Target, a BON domain-containing protein from Vibrio (possibly one domain of it): AAIGNKAPFKGKARVVASSYNGTVVLMGQAPTQDLINEFENKAREVKGVKNIHNQIKQKEPLSVTQISNDSWITTKVKSALLTDSELNGVKVKVITEDSDVFLFGYVTPEQSERATEIARNISGVKQVVKGFQSGDEKPLEVEEPEAANSE
Starting binder, a 70-residue minibinder: SEELAAAAFLREFARAAKAADETDDMGEARRNMRRVMKKFAPLVRRLMKMPPGDAVRLMHKHGVDPAGNN

In silico complex, binder last:
Amino acid sequence: AAIGNKAPFKGKARVVASSYNGTVVLMGQAPTQDLINEFENKAREVKGVKNIHNQIKQKEPLSVTQISNDSWITTKVKSALLTDSELNGVKVKVITEDSDVFLFGYVTPEQSERATEIARNISGVKQVVKGFQSGDEKPLEVEEPEAANSE
Amino acid sequence: SEELAAAAFLREFARAAKAADETDDMGEARRNMRRVMKKFAPLVRRLMKMPPGDAVRLMHKHGVDPAGNN
């Protein structure tokens, strides 16, 4: 089952979940590590979850301005992906959280690299996190724009 | 005005993006988005270069959420 988008926790935490084929990515902000761990534990209880990648940060929930900025980044990324000729027929889910862009979909390795490159080059993007699958269950990889410290 | 045109674009973009998220017909979704982008092409080029703060202010002023991030 998909852990769909959740309404933000008012004043305390703001968590968004996305899933593909048993892999769950948790995104957002929470005030304590204990709460971050609890969100992961709750996600692990959902039937069908095989892998969890917890990207929740210990910090205050995003401001309305930052949420709107993320919406603008998503707009730019989606427009570039939907109009790119090499991604014909490919459905890519885009979530932007605190200027980090998360990409999900069932794509070939070439399509994954193309989509990541497009998103990485959009102004305002701090890093791109690849949640792509190609028929095998793979660990989530984290990619930053032009950064050398990811694997 | 240019602001009203930008708000109109963002609303049309939001509708096309939502439809793309809800369909498996990606050929139609891509054609629809390309139509929107071409309709507003000169403005889109300027908007894509707009500093994030200016874009956010425009979105707030006109009550638009083009990515549906409420």

Q: Where on the target does the starting binder sit?
A: It covers a helix running from about S68 to T83 and the loop after it, from D84 to K91. The target's W72 offers a broad aromatic surface, touched by binder residues L10, L47, A55 and M59. S68, N69 and S71 form a more polar patch facing V56, H60 and the loop residues D65, A67 and N69 of the binder. Further along, target residues T75, S79, L82 and T83 meet F13, A20, M33, R34 and M37. K78 and K91 bring positive charge, and the binder's D21 forms a salt bridge with K78.

Q: How should the outcomes be read?
A: Structures and outcomes alike are computed: each step reports a modelled shift in binding, and nothing here has been measured. Each step is compared with the template, the best-ranked design so far.

Q: Step 1 makes the substitution H60F in helix 3 of the binder. How does it compare with the starting design?
A: H60F is expected to be a stronger binder, and it becomes the template. H60 hydrogen-bonds to the target's S68 and lies against it; F60 gives up the hydrogen bond but keeps the packing. Elsewhere M33 gains contact with T83, while M59, P66 and A67 each lose a contact. A likely reason is that the nonpolar ring buries more greasy surface here than histidine does, enough to outweigh the lost hydrogen bond.

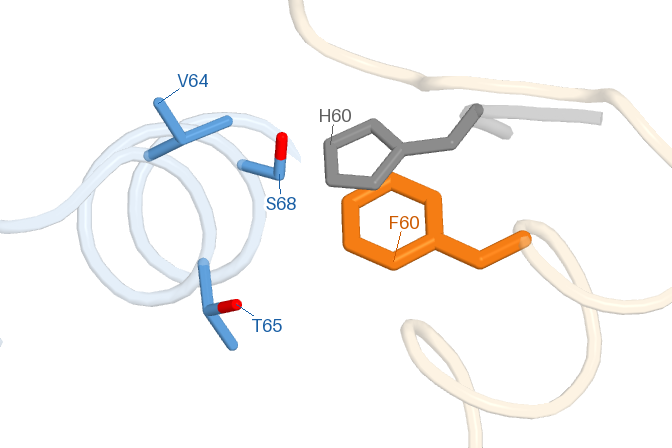
H60F, with the old side chain in gray, the new one in orange and target residues V64, T65 and S68 in blue. Here and below, any dashes link polar atoms that lie close in one sampled model; the text goes by what most predictions agree on, which may be fewer bonds.

Q: Step 2 tries M26I, near the start of the binder's helix 2. What happens to the prediction?
A: The calculation disfavors it, so the template stays as it is. Both M26 and I26 rest against the target's G89 and K91, so the direct contacts do not account for the drop. The visible losses are further along the helix, where M33 and R34 let go of T83, including a hydrogen bond from the R34 side chain to the T83 backbone. Why a change at 26 should disturb them is not clear from the contacts.

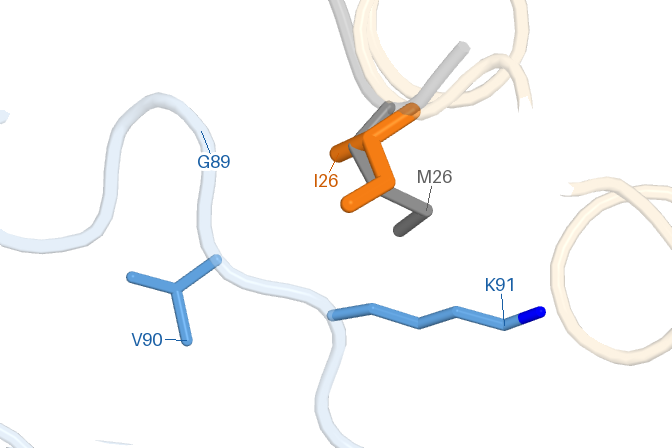
M26I, with the old binder laid onto the new pose, beside target residues G89, V90 and K91.

Q: Step 3 combines F13Y and A20L in helix 1 with D65T in the loop near the binder's C-terminus. Does the trio help?
A: It ranks much lower in the prediction, and the template is kept. Before the change, F13 lies against the target's T75 and S79, A20 against L82, and D65 hydrogen-bonds to S68. Afterwards the model does not settle on a trustworthy arrangement, so there are no new contacts to compare. The three substitutions arrive together, and the blame cannot be divided among them.

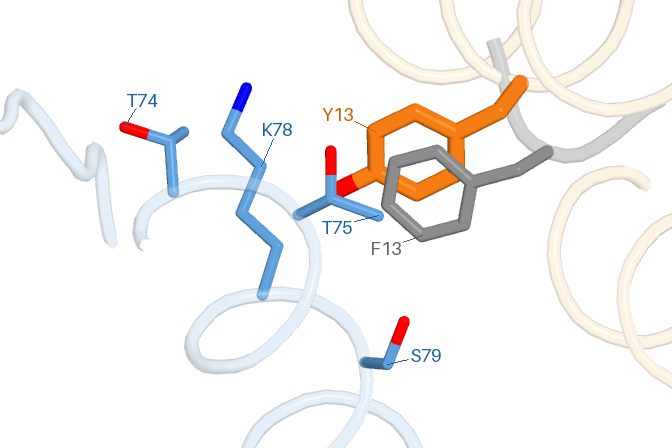
F13Y, shown with target residues T74, T75, K78 and S79.

Q: Step 4 makes a single substitution in helix 1, L10F, facing the target's W72. Does the larger ring change the ranking?
A: The modelled interaction gets weaker, and L10F is not carried forward. This is puzzling at first sight: L10 only grazes W72, whereas F10 lies firmly against it. M59 also gains contact with S71 and A67 with T74, and the only listed loss is V56's contact with N69. The contacts do not explain the result. It is a reminder that more touching need not mean a better predicted binder.

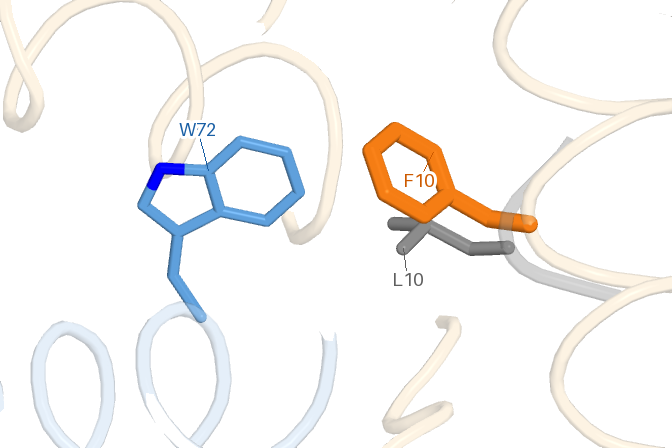
L10F, shown with target residue W72.

Q: Step 5 turns to the neighboring position in helix 1 with F9Y, which adds a hydroxyl group to the ring. What is the effect?
A: Predicted affinity decreases, and the template keeps F9. In the template F9 rests against the target's W72; Y9 loses that contact and only brushes S79, and the whole pose shifts. M59 and F60 pick up contacts around V64, T65 and S68, while M33 loses T83. The added polar group probably makes the ring less suited to lying against the tryptophan.

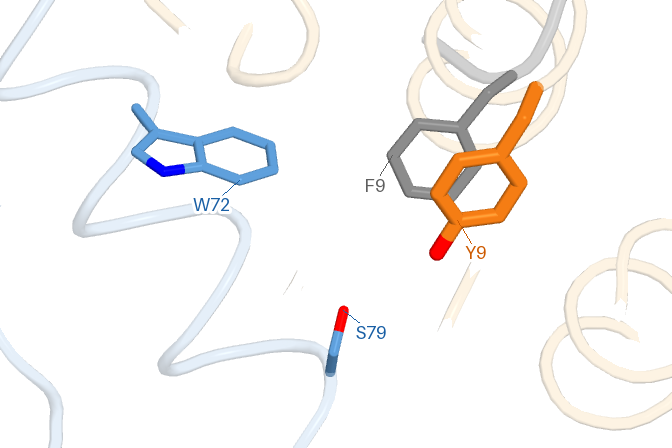
F9Y, shown with target residues W72 and S79.

Q: Step 6 returns to position 26 in helix 2, this time with M26A. How does the shorter side chain fare?
A: It is expected to be a far weaker binder, so M26 remains. The methionine spans the target's G89 and K91; alanine still reaches G89 but loses K91. M33 also loses T83, and new contacts from M59, F60 and A67 do not make up for it. The simplest inference is that alanine is too small to cover this part of the loop.

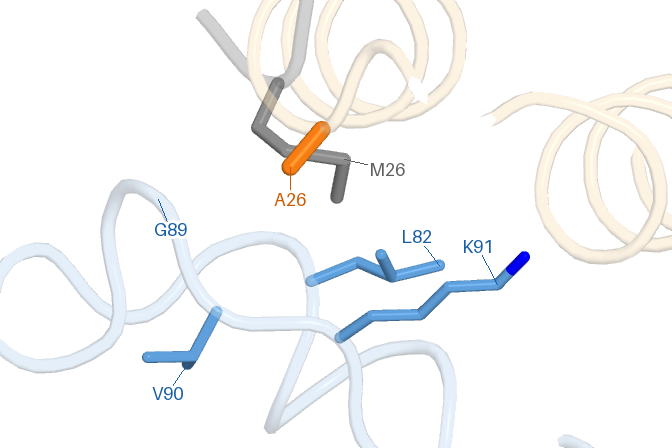
M26A, shown with target residues L82, G89, V90 and K91.

Q: Step 7 replaces a charged residue in helix 2 with an aromatic one, R30F. Does the ranking move?
A: Hardly at all: R30F is predicted to bind about as well as the template, which is left unchanged. R30 lies against the target's T83 and N88 and hydrogen-bonds to N88. F30 exchanges this for broad packing over L81, L82, L87, N88 and G89. R34 switches its hydrogen bond from the T83 backbone to N88. New nonpolar contact may roughly pay for the polar contact given up.

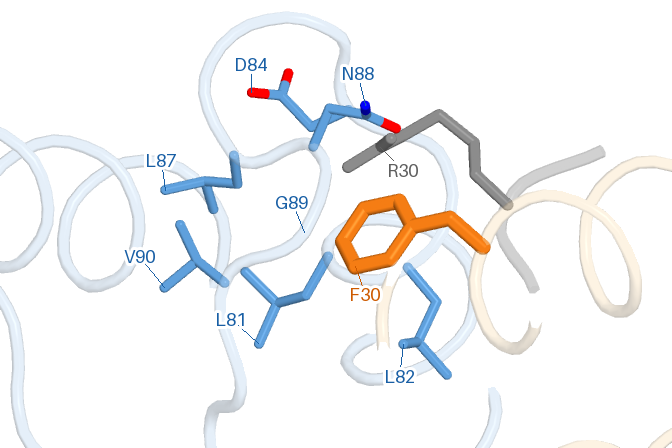
R30F, shown with target residues L81, L82, D84, L87, N88, G89 and V90.

Q: Step 8 combines M50I in the loop before helix 3 with P52A and M59H in that helix. What does the calculation make of the set?
A: It strongly disfavors the set, and the template stands. M50 only skims the target's S123, but P52 lies against G124 and M59 against W72. With all three changed, no reliable pose emerges. The combination may suffer from losing nonpolar surface at 52 and 59, though nothing here separates the three.

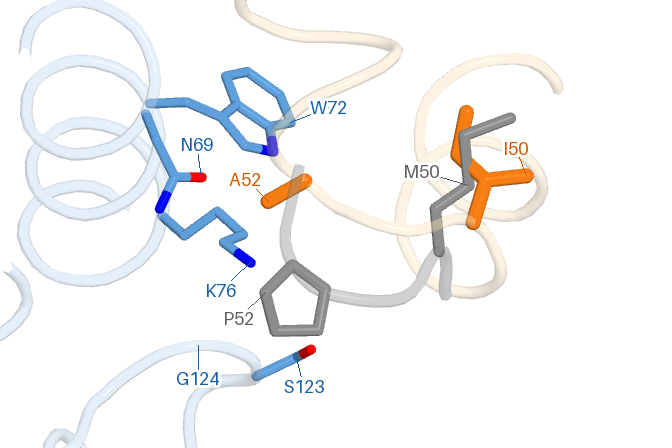
P52A and M50I, with the variant laid onto the earlier design's pose, beside target residues N69, W72, K76, S123 and G124.

Q: Step 9 joins E22D in helix 1, A29R in helix 2 and P66Q in the C-terminal loop. How does this group rank?
A: Far lower, by prediction, and none of it is kept. E22 has only a light touch on the target's K91, A29 has no lasting contact, and P66 rests against S68. The new model is too uncertain to show what replaces them. One possibility is that A29R brings a positive charge towards the positively charged K91, but the other two substitutions could matter as much.

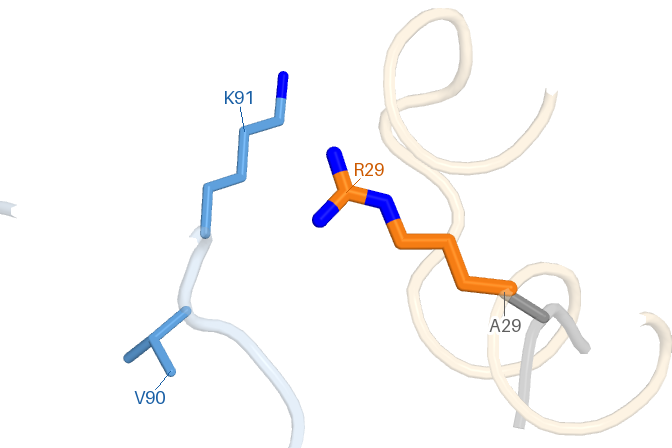
A29R, shown with target residues V90 and K91.

Q: Step 10 revisits position 30 with R30E, exchanging a positive charge for a negative one. What follows?
A: R30E is expected to be a much weaker binder, and the template keeps R30. The arginine's packing against T83 and N88 and its hydrogen bond to N88 have no dependable replacement, because the model of the variant is not reliable. A plausible cause is repulsion between E30 and the target's nearby acidic D84. That would also fit the neutral F30 having been tolerated.

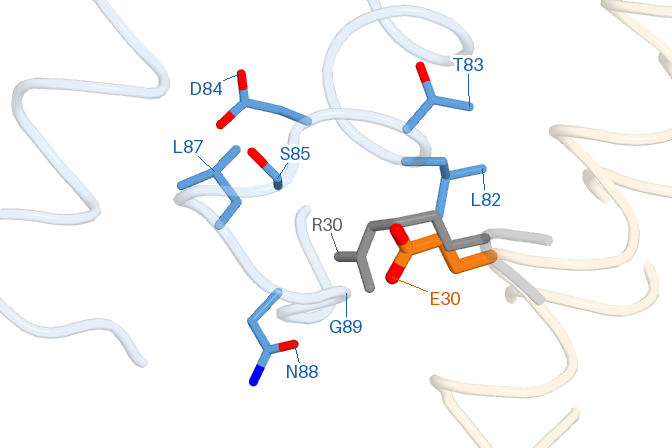
R30E, shown with target residues L82, T83, D84, S85, L87, N88 and G89.

Q: Step 11 places a small polar side chain in the loop before helix 3, with M50N. Is the change felt?
A: Yes: it ranks lower in the prediction, and M50 stays. The methionine has only a slight touch on the target's S123, and asparagine loses even that. P66 and A67 gain contacts with T75 and T74, yet the ranking still falls. The lost touch is so slight that the contacts explain little of the result.

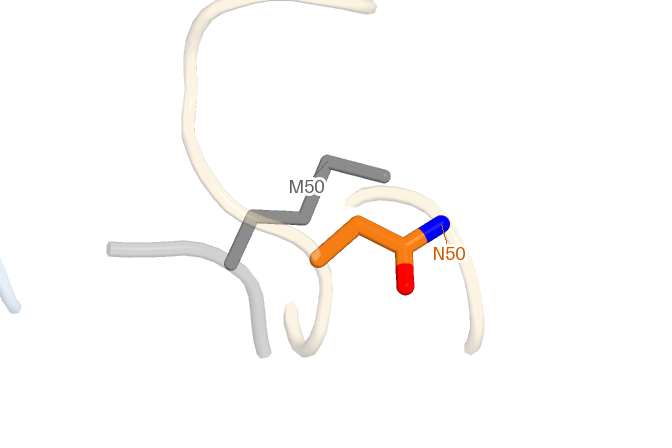
M50N, with no target residue close enough to be drawn.

Q: Step 12 puts together F9E in helix 1, M33F in helix 2 and P51S in the loop before helix 3. What is the result?
A: Predicted affinity decreases sharply, and the template is unchanged. F9 rests against the target's W72 and M33 against L82 and T83, while P51 has no steady contact. The variant's pose cannot be trusted, so its contacts are unknown. A charged glutamate in place of the ring facing W72 is a reasonable suspect, but the other two substitutions cannot be cleared.

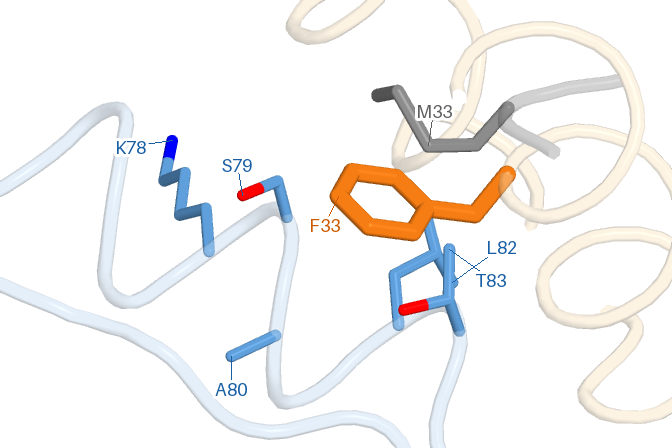
M33F, with the variant laid onto the earlier design's pose, beside target residues K78, S79, A80, L82 and T83.

Q: Step 13 changes V56N and F60R in helix 3 and A67L in the C-terminal loop. Does a more polar helix 3 suit the S68 region?
A: The modelled interaction gets far weaker, so the template is retained. V56 lies against the target's S68, N69 and W72; N56 keeps only S68, though its side chain gains a hydrogen bond to the T65 backbone. F60 rests on S68, while R60 merely grazes V64 and S68. Residue 67 makes only light contact either way. Losing nonpolar packing in helix 3 probably costs more than the new hydrogen bond returns, but the shares of the three are unknown.

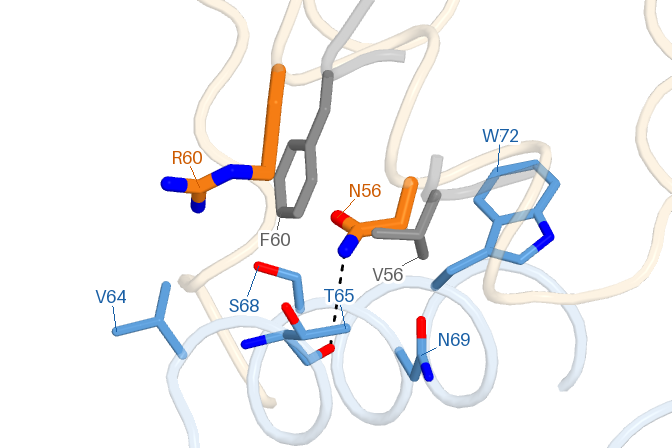
V56N and F60R, shown with target residues V64, T65, S68, N69 and W72.

Q: Step 14 tests position 56 by itself with V56R. How does a long, charged side chain do there?
A: It is expected to be a far weaker binder, and V56 remains in the template. The valine's contacts with the target's S68, N69 and W72 are not reliably replaced, since the variant's pose is uncertain. Arginine is probably too large and too strongly charged for a spot that a compact nonpolar side chain fills.

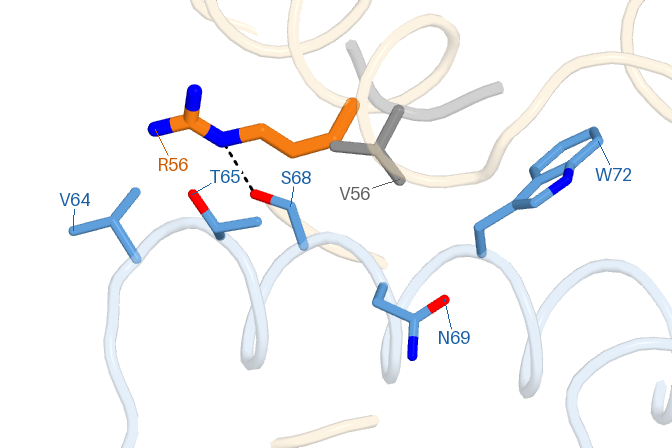
V56R, shown with target residues V64, T65, S68, N69 and W72.

Q: Step 15 makes a mild exchange of one nonpolar side chain for another near the end of helix 2, L47M. Does it matter?
A: It does: L47M ranks lower in the prediction and is not adopted. Both L47 and M47 lie against the target's W72. The one recorded loss is elsewhere, where F60 no longer rests on S68. That may contribute, but the contacts do not show how the two positions are linked.

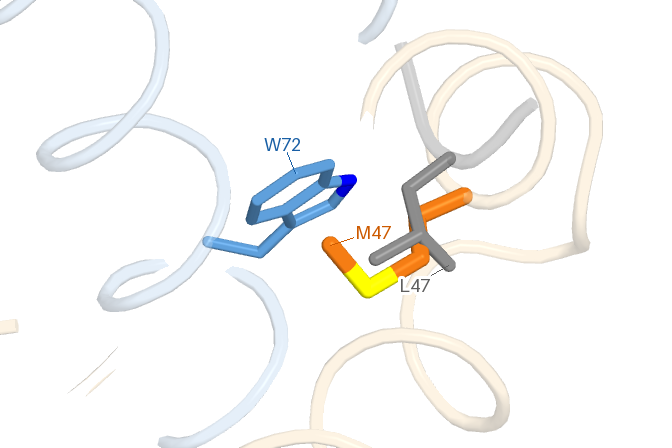
L47M, shown with target residue W72.

Q: Step 16 enlarges a small residue in helix 1, with A14L. What does the extra bulk do?
A: A14L is strongly favored by the calculation and becomes the new template. A14 has no steady contact with the target, whereas L14 reaches T75. Around it, F13 gains W72, A17 gains T75 and D21 gains packing against K78. M37 gives up S79 and L47 gives up W72. The larger nonpolar side chain probably fills space that alanine leaves open and brings helix 1 into fuller contact.

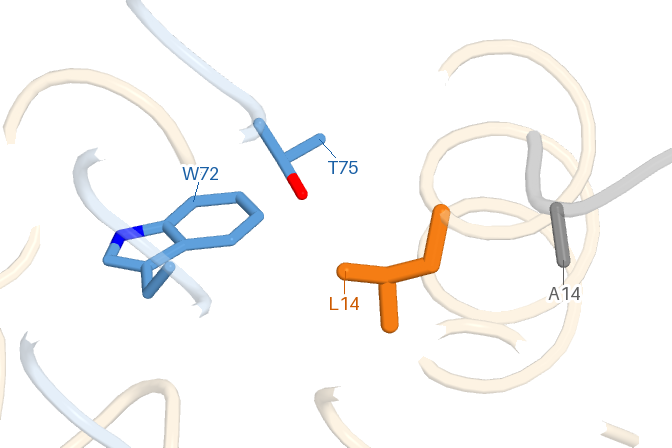
A14L, with the old binder laid onto the new pose, beside target residues W72 and T75.

Q: Step 17 builds on that template with L10F and F13S in helix 1 and E28A in helix 2. How does the trio rank?
A: It ranks higher in the prediction, and all three substitutions are carried forward. F10 lies against the target's W72, as L10 does, and F9 now joins it there. S13 keeps only light touches on W72 and T75 and loses S79, and residue 28 has no steady contact before or after. The backbones of M48 and K49 gain hydrogen bonds to K76 and S123, while D21 loses packing against K78 and R30 against L82. Perhaps the smaller S13 leaves room for the two rings at 9 and 10, but the three changes are not separated. L10F alone, on the earlier template, was disfavored.

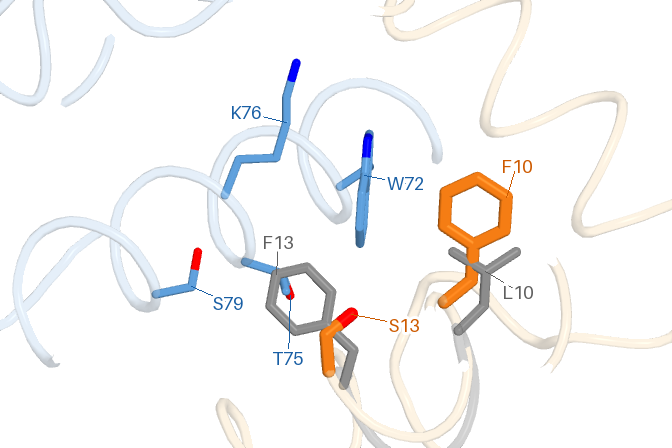
F13S and L10F, shown with target residues W72, T75, K76 and S79.

Q: Step 18 comes back to position 50 with M50Y. Does an aromatic side chain change the picture?
A: Not noticeably: the prediction puts it level with the template, which stays. M50 and Y50 both make only light contact with the target's K76 and S123. V56 gains N69, while the K49 backbone loses its hydrogen bond to S123 and P52 loses packing there. Tyrosine keeps the slight touches that asparagine lost, which may be why it does no harm.

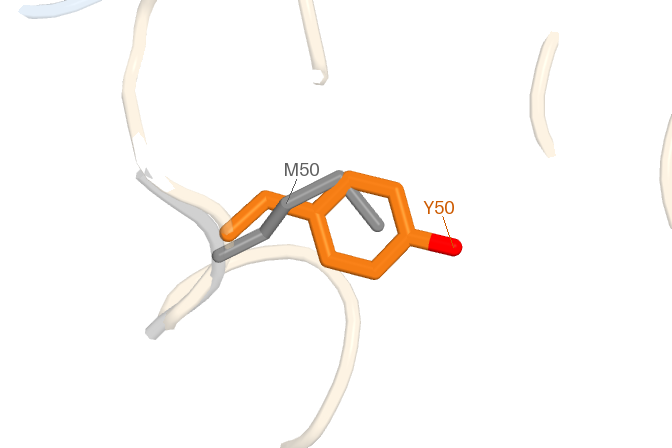
M50Y, with no target residue close enough to be drawn.

Q: Step 19 combines F10L in helix 1 with R30N and L47F in helix 2. Where does this leave the design?
A: About where it was: the modelled binding is nearly unchanged, and the template is kept. L10 still lies against the target's W72, but F9 loses it. The R30 side chain hydrogen-bonds to the backbones of L82 and D84 and packs against N88; N30 keeps only the L82 bond. F47 lightly touches W72 and K76, where L47 touches W72 alone. Gains and losses may cancel, so no single substitution can be called neutral.

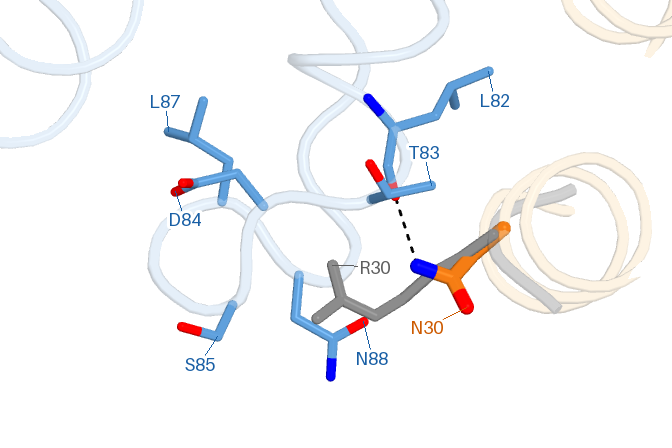
R30N, shown with target residues L82, T83, D84, S85, L87 and N88.

Q: Which design ranks best overall?
A: The template from step 17, carrying H60F, A14L, L10F, F13S and E28A, is predicted to be a far stronger binder than the starting design.
Final binder: SEELAAAAFFRESLRAAKAADETDDMGAARRNMRRVMKKFAPLVRRLMKMPPGDAVRLMFKHGVDPAGNN

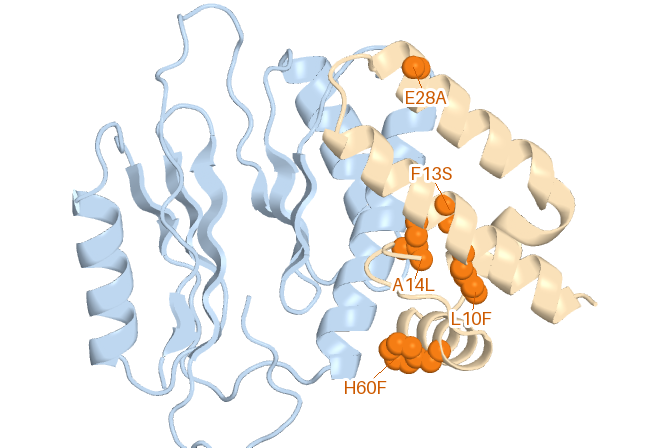
The whole final complex, with the target in pale blue, the binder in pale orange and the side chains that differ from the start as orange spheres.

Q: What does this target want from a binder?
A: The predictions favor a nonpolar face around the target's W72 and T75. F9 and F10 cover W72, and L14 reaches both. Phenylalanine at 9 is preferred to tyrosine, and A14L is the clearest single gain. Position 10 depends on its surroundings: phenylalanine ranks lower alone but sits in the best design, and the return to leucine, made with two other changes, is about level.

In helix 3, a compact nonpolar V56 and an aromatic F60 suit the patch around S68. Arginine at 56 is heavily disfavored, and polar replacements at both positions fail together. In helix 2, M26 should stay long and flexible over G89 and K91, since isoleucine ranks lower and alanine much lower. L47 is preferred to methionine, though the contacts do not say why.

Position 30 tolerates arginine or phenylalanine, and asparagine in a combination, but glutamate beside D84 is best avoided. At 50, methionine or tyrosine is preferred to asparagine. D21 and D24 form salt bridges with K78 and K91 in the final model; they look worth keeping, although neither is tested here.